# Antibody Fv mutations against an NTF2 family protein

The target is a nuclear transport factor 2 (NTF2) family protein from Bacillota, or possibly one domain of it.

Target sequence: MSNSSVAESFSTGHFDKCNAYLDQDIEWHIVGDTTLKGYEEVANYCTQVSHYFETVTTQFEIHDTIKSVHQIVVIGTGYFYKEDIQINKIDACDIYTFREDKIIKIQSYCIENK

Starting Fv: VH: QVQLVQSGAEVKKPGSSVKVSCKASGYTFTSSYISWVRQAPGQGLEYLGIIRPLNGNTNYNEKFKGRVTITADKSTSTAYMELSSLRSEDTAVYYCARDRKLRYEPFYGIEVWGQGTMVTVSS VL: DVVMTQSPLSLPVTLGQPASISCRSSQSRLSGKGYAFLYWFQQRPGQSPRRLIYEDSARFSGVPDRFSGSGSGTDFTLKISRVEAEDVGVYYCMQQTENTLTFGQGTKLEIK

This is the structural model for those sequences.
């Protein structure tokens, strides 16, 4: 997969496609929330998110993907439904730093609009 | 590891006030809410109120409105609950709890409870 | 204002037998006032409560697979497939919105 495809897959919650591309020393900074350090913490968090996704209907829209030499920025919106009622909407900006084909850092900014 | 450590047990006289502390560790204190819940001996859980440490915004159970004050100190990662005009029926274990959410979840949910603080009100 | 009603309030059970605890909300979690999340908590004697189940299926870390939740609308059920001695305690349902918590009155599970 290209680095853009990996970043977009991660931003849209397809974590099973991304595990091989996470660096062992990856850091995920969820701004204003938490910082996850190392592969195990990031993978565990993704597993918890995947479990939540099984309880709701998701729709993800990517608005733009911006590429630079070592970084990819994914801008999008997630919509979340339970029994056809929208329970959450998140506008997000995810900044991925790559070293070769591995993500070494993710920085995420989220705006909720339920 | 998320942890909430509360201040020790207190014995109070009717009409006085009590202030219970709740020190948080293992997460960004301002990223979530802190709820306060009490349990009188042999009784169920009773919600007192909630605070958002980021901005100090609170919401209180109407039953306790005017007697309960919840605050947070960002510099020490500590939340406080003060209950005034104490009565014997305020004798209870007081819990703080962290309300956390995953990135995509719409609401916070109670994740972790403090160990509880016994407050005894007797003459 | 939401009211959570549990049934039964006292539940004596023989070891190894199933147990079922009901929780009814006065308002649907899918009402026009937005969605509310439903939790089950266990409080063992002398301990603080701990999370068991989020919604109708998600067990939290360290919760045995003999615990399960189900329900929709206003009616929710916690089930224990085979009761063990360590399951003694009080079980609470709780409904949460962004700034509001409402507990059921609790169900005391005891071994006969």
């Amino acid at each position: 997969m290209s680095n853009s495809s990996v970043a977009e897959s991660f931003s849209t919650g397809h974590f099973d496609k991304c595990n091989a591309y996470l660096d062992q020393d990856i850091e995920w900074h969820i701004v204003g929330d938490t910082t996850l350090k190392g592969y195990e913490e990031v993978a565990n968090y993704c597993t918890q998110v995947s479990h939540y996704f099984e309880t709701v209907t998701t729709q993800f829209e990517i608005h733009d993907t911006i590429k630079s030499v070592h970084q990819i920025v994914v801008i999008g919106t997630g919509y979340f439904y339970k029994e056809d009622i929208q329970i959450n909407k998140i506008d997000a900006c995810d900044i991925y730093t790559f070293r070769e084909d591995k993500i070494i850092k993710i920085q995420s900014y989220c705006i909720e609009n339920k | 590891q998320v942890q909430l450590v509360q201040s020790g047990a207190e014995v109070k006289k009717p009409g006085s006030s009590v202030k219970v502390s709740c020190k948080a560790s293992g997460y960004t204190f301002t990223s979530s809410y802190i709820s306060w819940v009490r349990q009188a001996p042999g009784q169920g859980l009773e919600y007192l109120g909630i605070i958002r440490p980021l901005n100090g915004n609170t919401n209180y159970n109407e039953k306790f409105k005017g007697r309960v004050t919840i605050t947070a100190d960002k510099s020490t990662s500590t939340a406080y609950m003060e209950l005034s005009s104490l009565r014997s029926e305020d004798t209870a274990v007081y819990y703080c709890a962290r309300d956390r959410k995953l990135r995509y979840e719409p609401f916070y949910g109670i994740e972790v409870w403090g160990q509880g603080t016994m407050v005894t009100v007797s003459s | 204002d939401v009211v959570m009603t549990q049934s039964p309030l006292s539940l004596p059970v023989t070891l190894g037998q199933p147990a079922s605890i009901s929780c009814r909300s006065s308002q649907s979690r899918l009402s026009g006032k937005g969605y509310a999340f439903l939790y089950w908590f266990q409080q063992r004697p002398g301990q603080s409560p701990r999370r068991l189940i989020y919604e109708d299926s998600a067990r939290f870390s360290g919760v045995p697979d003999r615990f399960s939740g189900s329900g929709s609308g206003t009616d929710f059920t916690l089930k224990i497939s085979r009761v063990e001695a360590e399951d003694v305690g009080v079980y609470y349902c709780m409904q949460q919105t962004e700034n509001t918590l409402t507990f059921g009155q609790g169900t005391k599970l005891e071994i006969k």

The site spans a target helix, from Y45 to T55, and nearby strands and loops that mix hydrophobic and charged side chains. Binder residues are marked VH or VL and numbered sequentially along each chain. All structures and outcomes here come from computation, and none from experiment. Each candidate is compared with the parent, the best design so far.

## VL Y35I and VL A58L

With VL Y35I and A58L, predicted binding is essentially unchanged, and the starting design remains the parent. VL I35 keeps the tyrosine's contact with target I87 but not K82, which also loses its salt bridge to VL E55. New packing, including VL L58 against target T55, may offset this.

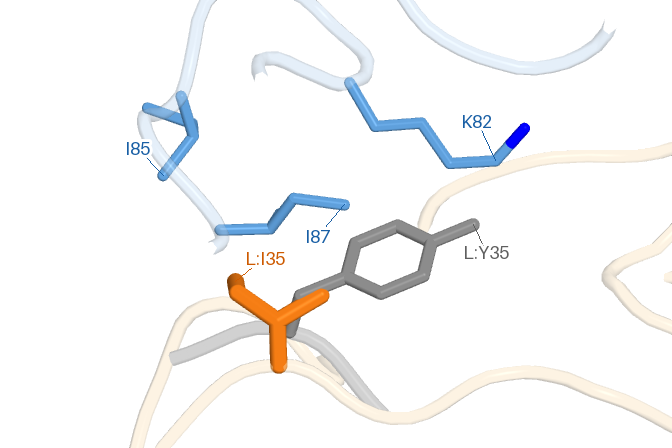
VL Y35I, with the old side chain gray, the new one orange, and target K82, I85 and I87 blue. Dashes in these pictures mark polar contacts in a single prediction; a bond that most other predictions lack is treated as absent in the text.

## VH R103P and VH Y104F

VH R103P with Y104F is predicted to diminish binding greatly. In the parent, VH R103 forms a salt bridge with target D94 and a backbone hydrogen bond to Y45, while VH Y104 sits among target V49, Y52, F53, F80 and I90. The candidate cannot be placed reliably. Proline is a plausible cause, since it removes the charge and constrains the backbone.

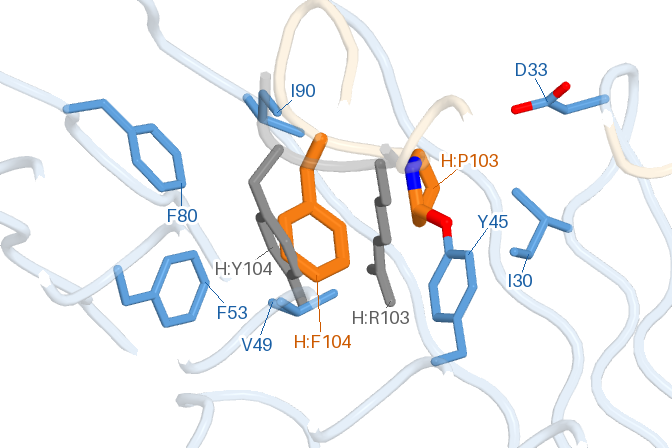
VH Y104F and R103P with target Y45, V49, F53, F80 and I90.

## VH Y104L and VL Y35R

Predicted affinity is far lower with VH Y104L and VL Y35R. No dependable complex emerges. Leucine may fill the hydrophobic pocket less well than a ring, and VL R35 may repel target K82.

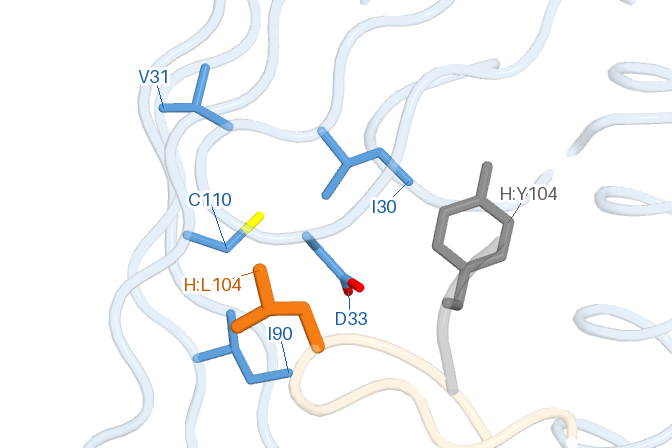
VH Y104L near target I30, D33, I90 and C110, with the parent overlaid on the candidate's pose.

## VH Y104F, VH E105Q and VL A58L

Combining VH Y104F and E105Q with VL A58L reduces predicted binding. The Fv shifts: VH F104 reaches target F15, W28 and F60 and leaves Y52, F80 and I90. Both mutated VH residues lose their backbone hydrogen bonds to target N88, apparently outweighing the packing VL L58 gains on target Y52 and T55.

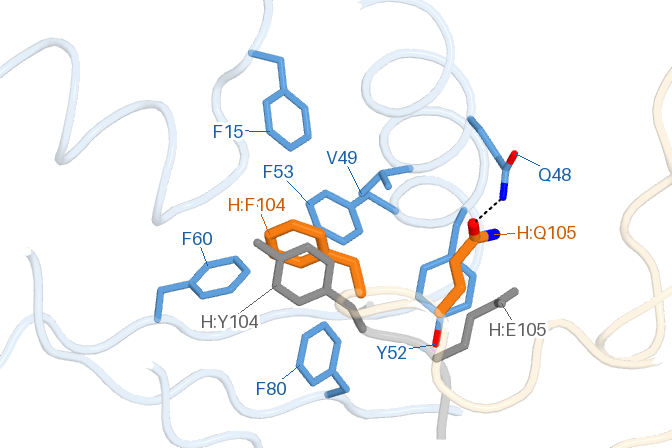
VH Y104F and E105Q with target F15, V49, Y52, F53 and F60.

## VH L102Q, VL Y54N and VL E98G

VH L102Q with VL Y54N and E98G gives much lower predicted affinity. The new pose is uncertain, but each replaced residue has a role in the parent. VH L102 lies against target Y45, Q48 and V49, VL Y54 touches target Y52, and VL E98 pairs with target K114. Giving up both packing and a salt bridge probably costs too much.

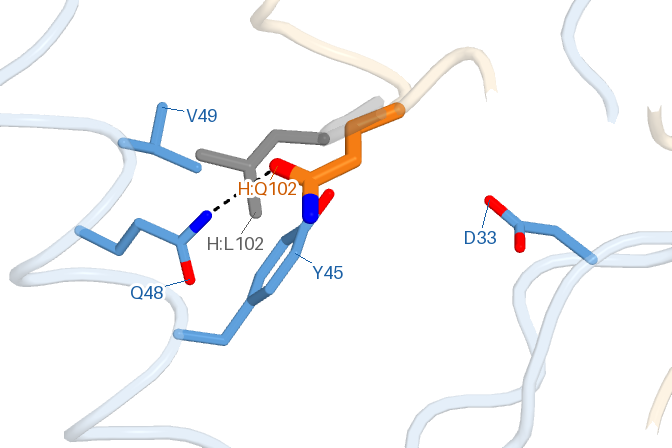
VH L102Q beside target D33, Y45, Q48 and V49.

## VH L102H and VL L30W

Predicted binding is sharply reduced by VH L102H and VL L30W. There is no trustworthy pose to inspect. Histidine may be too polar for the helix face that leucine covers, and tryptophan may crowd target E83 and I85, where VL L30 rests.

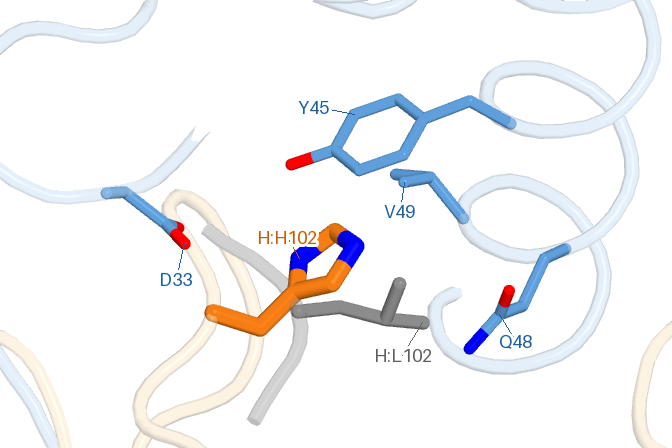
VH L102H beside target D33, Y45, Q48 and V49.

## VH E105Q, VL L30F and VL N99Y

The candidate with VH E105Q, VL L30F and VL N99Y has lower predicted affinity. VL F30 adds contact with target K82, while VL Y99 makes no lasting contact. VH Q105 loses the backbone hydrogen bond to target N88, and both its neighbours lose an interaction with target Y52, suggesting a less well seated CDR-H3.

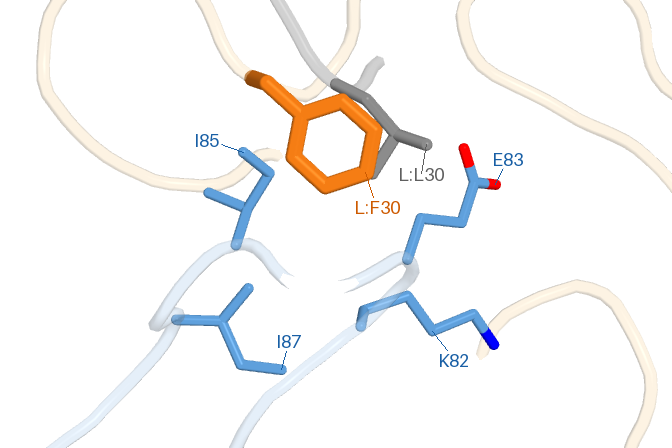
VL L30F with target K82, E83, I85 and I87.

## VH N57E, VH Y104F and VL Y35I

Together, VH N57E, VH Y104F and VL Y35I are predicted to diminish binding severely. VH F104 stays in the pocket but loses target I90 and the hydrogen bond to Y52. VL I35 gives up target K82, and VH P106 separates from target K114. VH position 57 has no stable contact either way. The losses may add up, but none can be singled out.

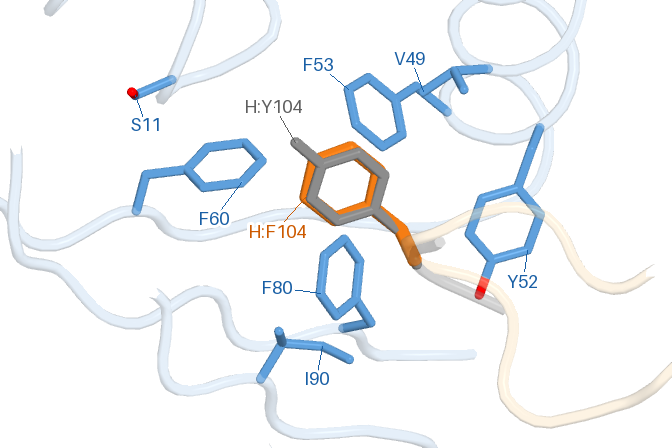
VH Y104F among target V49, Y52, F53, F80 and I90.

## VH S31Y, VH Y104M and VH P106M

Predicted affinity is much lower for VH S31Y, Y104M and P106M, and the Fv's placement is unreliable. In the parent, the small VH S31 hydrogen bonds to the backbone of target D33, and VH P106 fits against target Y52, I87, N88 and K114. Tyrosine may be too bulky, and flexible methionines may loosen CDR-H3.

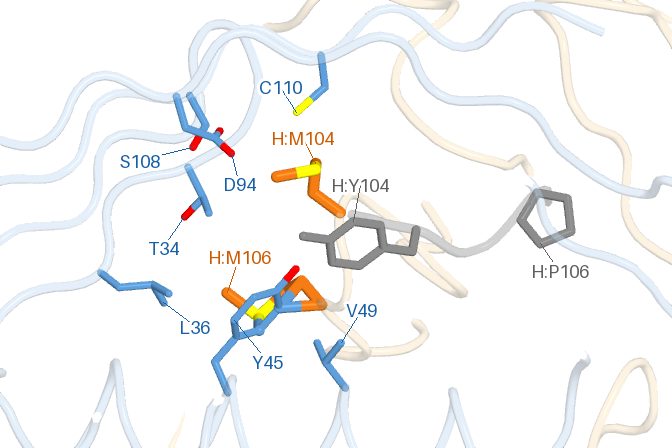
VH Y104M and P106M with target Y45, V49, D94 and C110.

## VH S32G and VL L101R

VH S32G with VL L101R is predicted to boost binding, and this candidate becomes the parent. Neither position touches the target consistently, before or after. Elsewhere, VL Y54 gains a hydrogen bond to the backbone of target Y52, and VH P106 loses packing against target K114. These contacts do not clearly explain the gain, which may come from loop shape.

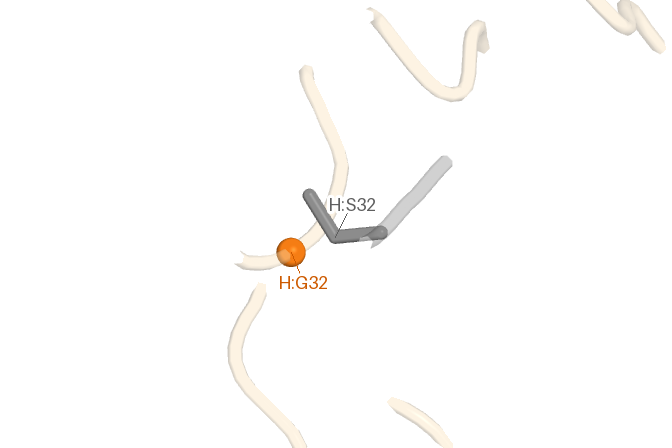
VH S32G, with no target residue near enough to draw.

## VH R103K and VH Y104L

With VH R103K and Y104L, predicted binding is greatly reduced, and no convincing pose remains. Lysine keeps the charge but lacks arginine's flat, branched tip, which may be needed to pair with target D94 beside W28 and C110. Leucine again removes the ring from the pocket, so either mutation could be responsible.

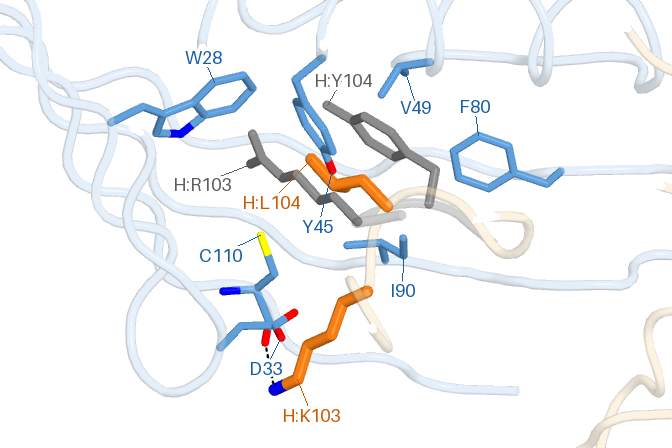
VH Y104L and R103K with target W28, Y45, F80, I90 and C110.

## VH L102I, VH P106E and VL Y35R

VH L102I and P106E plus VL Y35R leave predicted affinity far lower and the complex poorly defined. Isoleucine's branching may fit the target helix badly, while the other two mutations put charges where rings lie against hydrophobic target I87.

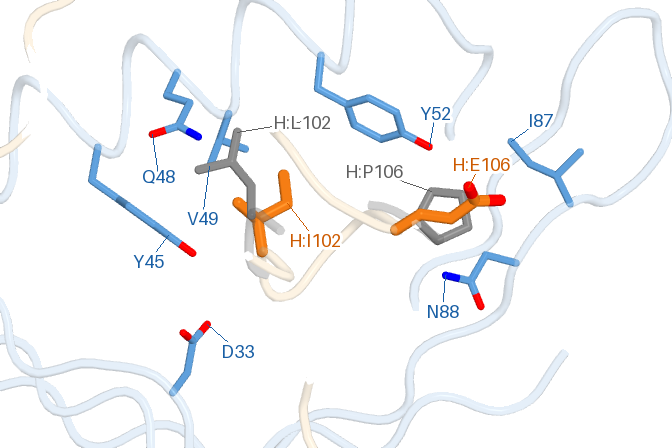
VH P106E and L102I with target Y45, V49, Y52, I87 and N88.

## VH R100Y, VH Y104F and VL A58L

Predicted binding is improved by VH R100Y, VH Y104F and VL A58L, and all three pass into the new parent. VH F104 loses the hydrogen bond to target Y52 but keeps the pocket packing and the backbone bond to N88. VL L58 rests on target T55, which alanine only grazes, and VH P106 and F107 gain packing on target K114. VH Y100 only skims target Y45 and Q48, whereas the arginine lies against Y45.

Both VH Y104F and VL A58L appear earlier without a gain, so any benefit from them probably depends on the surrounding sequence.

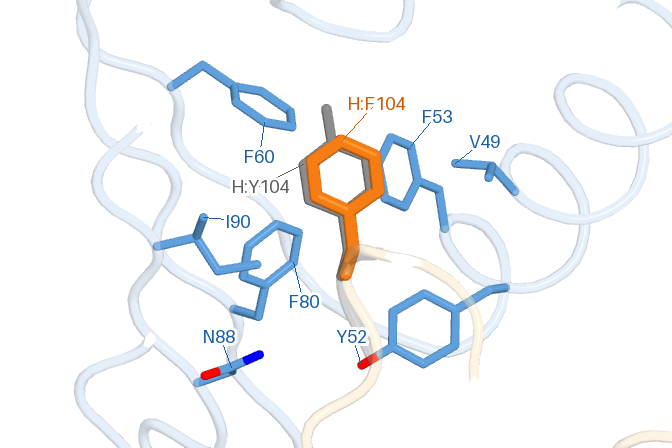
VH Y104F among target V49, Y52, F53, F80, N88 and I90.

## VH D99L and VH E105Q

VH D99L with E105Q lowers predicted affinity, so the parent stays. VH position 99 has no persistent target contact in either form, and VH Q105 still touches target Y52. The visible loss is the salt bridge from VL R29 to target E83, which suggests an indirect effect.

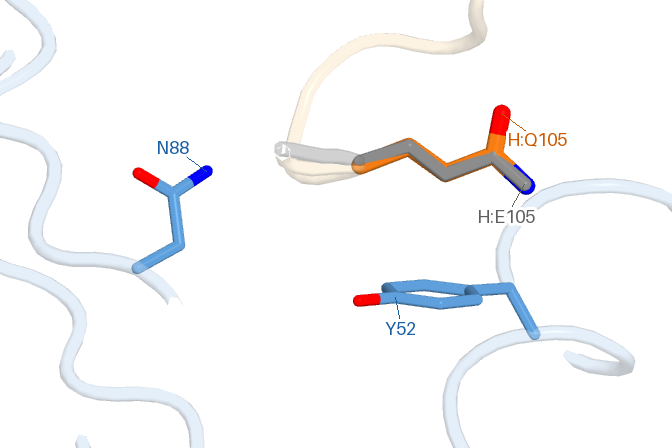
VH E105Q beside target Y52 and N88.

## The final design

The best design carries VH S32G, R100Y and Y104F with VL A58L and L101R. Its predicted affinity is far higher than the starting design's, and its interface is modelled with confidence.

Final Fv: VH: QVQLVQSGAEVKKPGSSVKVSCKASGYTFTSGYISWVRQAPGQGLEYLGIIRPLNGNTNYNEKFKGRVTITADKSTSTAYMELSSLRSEDTAVYYCARDYKLRFEPFYGIEVWGQGTMVTVSS VL: DVVMTQSPLSLPVTLGQPASISCRSSQSRLSGKGYAFLYWFQQRPGQSPRRLIYEDSLRFSGVPDRFSGSGSGTDFTLKISRVEAEDVGVYYCMQQTENTRTFGQGTKLEIK

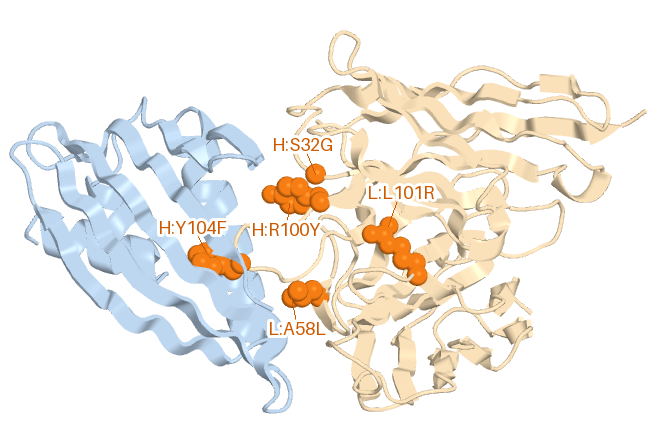
The final complex, with the target pale blue, the binder pale orange and the mutated side chains as orange spheres.

## What this target wants

The predictions favor an interface carried by CDR-H3: leucine at VH 102 against the target helix, arginine at VH 103 paired with target D94, an aromatic ring at VH 104 in the hydrophobic pocket, and proline at VH 106 against target I87, N88 and K114. Around this core, VH K101 pairs with target E112, VL Y35 covers target K82, I85 and I87, and VL L58 reaches target T55.

They disfavor candidates that replace VH L102, R103 or P106, remove the ring at VH 104, or put glutamine at VH 105 or arginine at VL 35. Because every candidate combines mutations, these preferences at single positions remain inferences.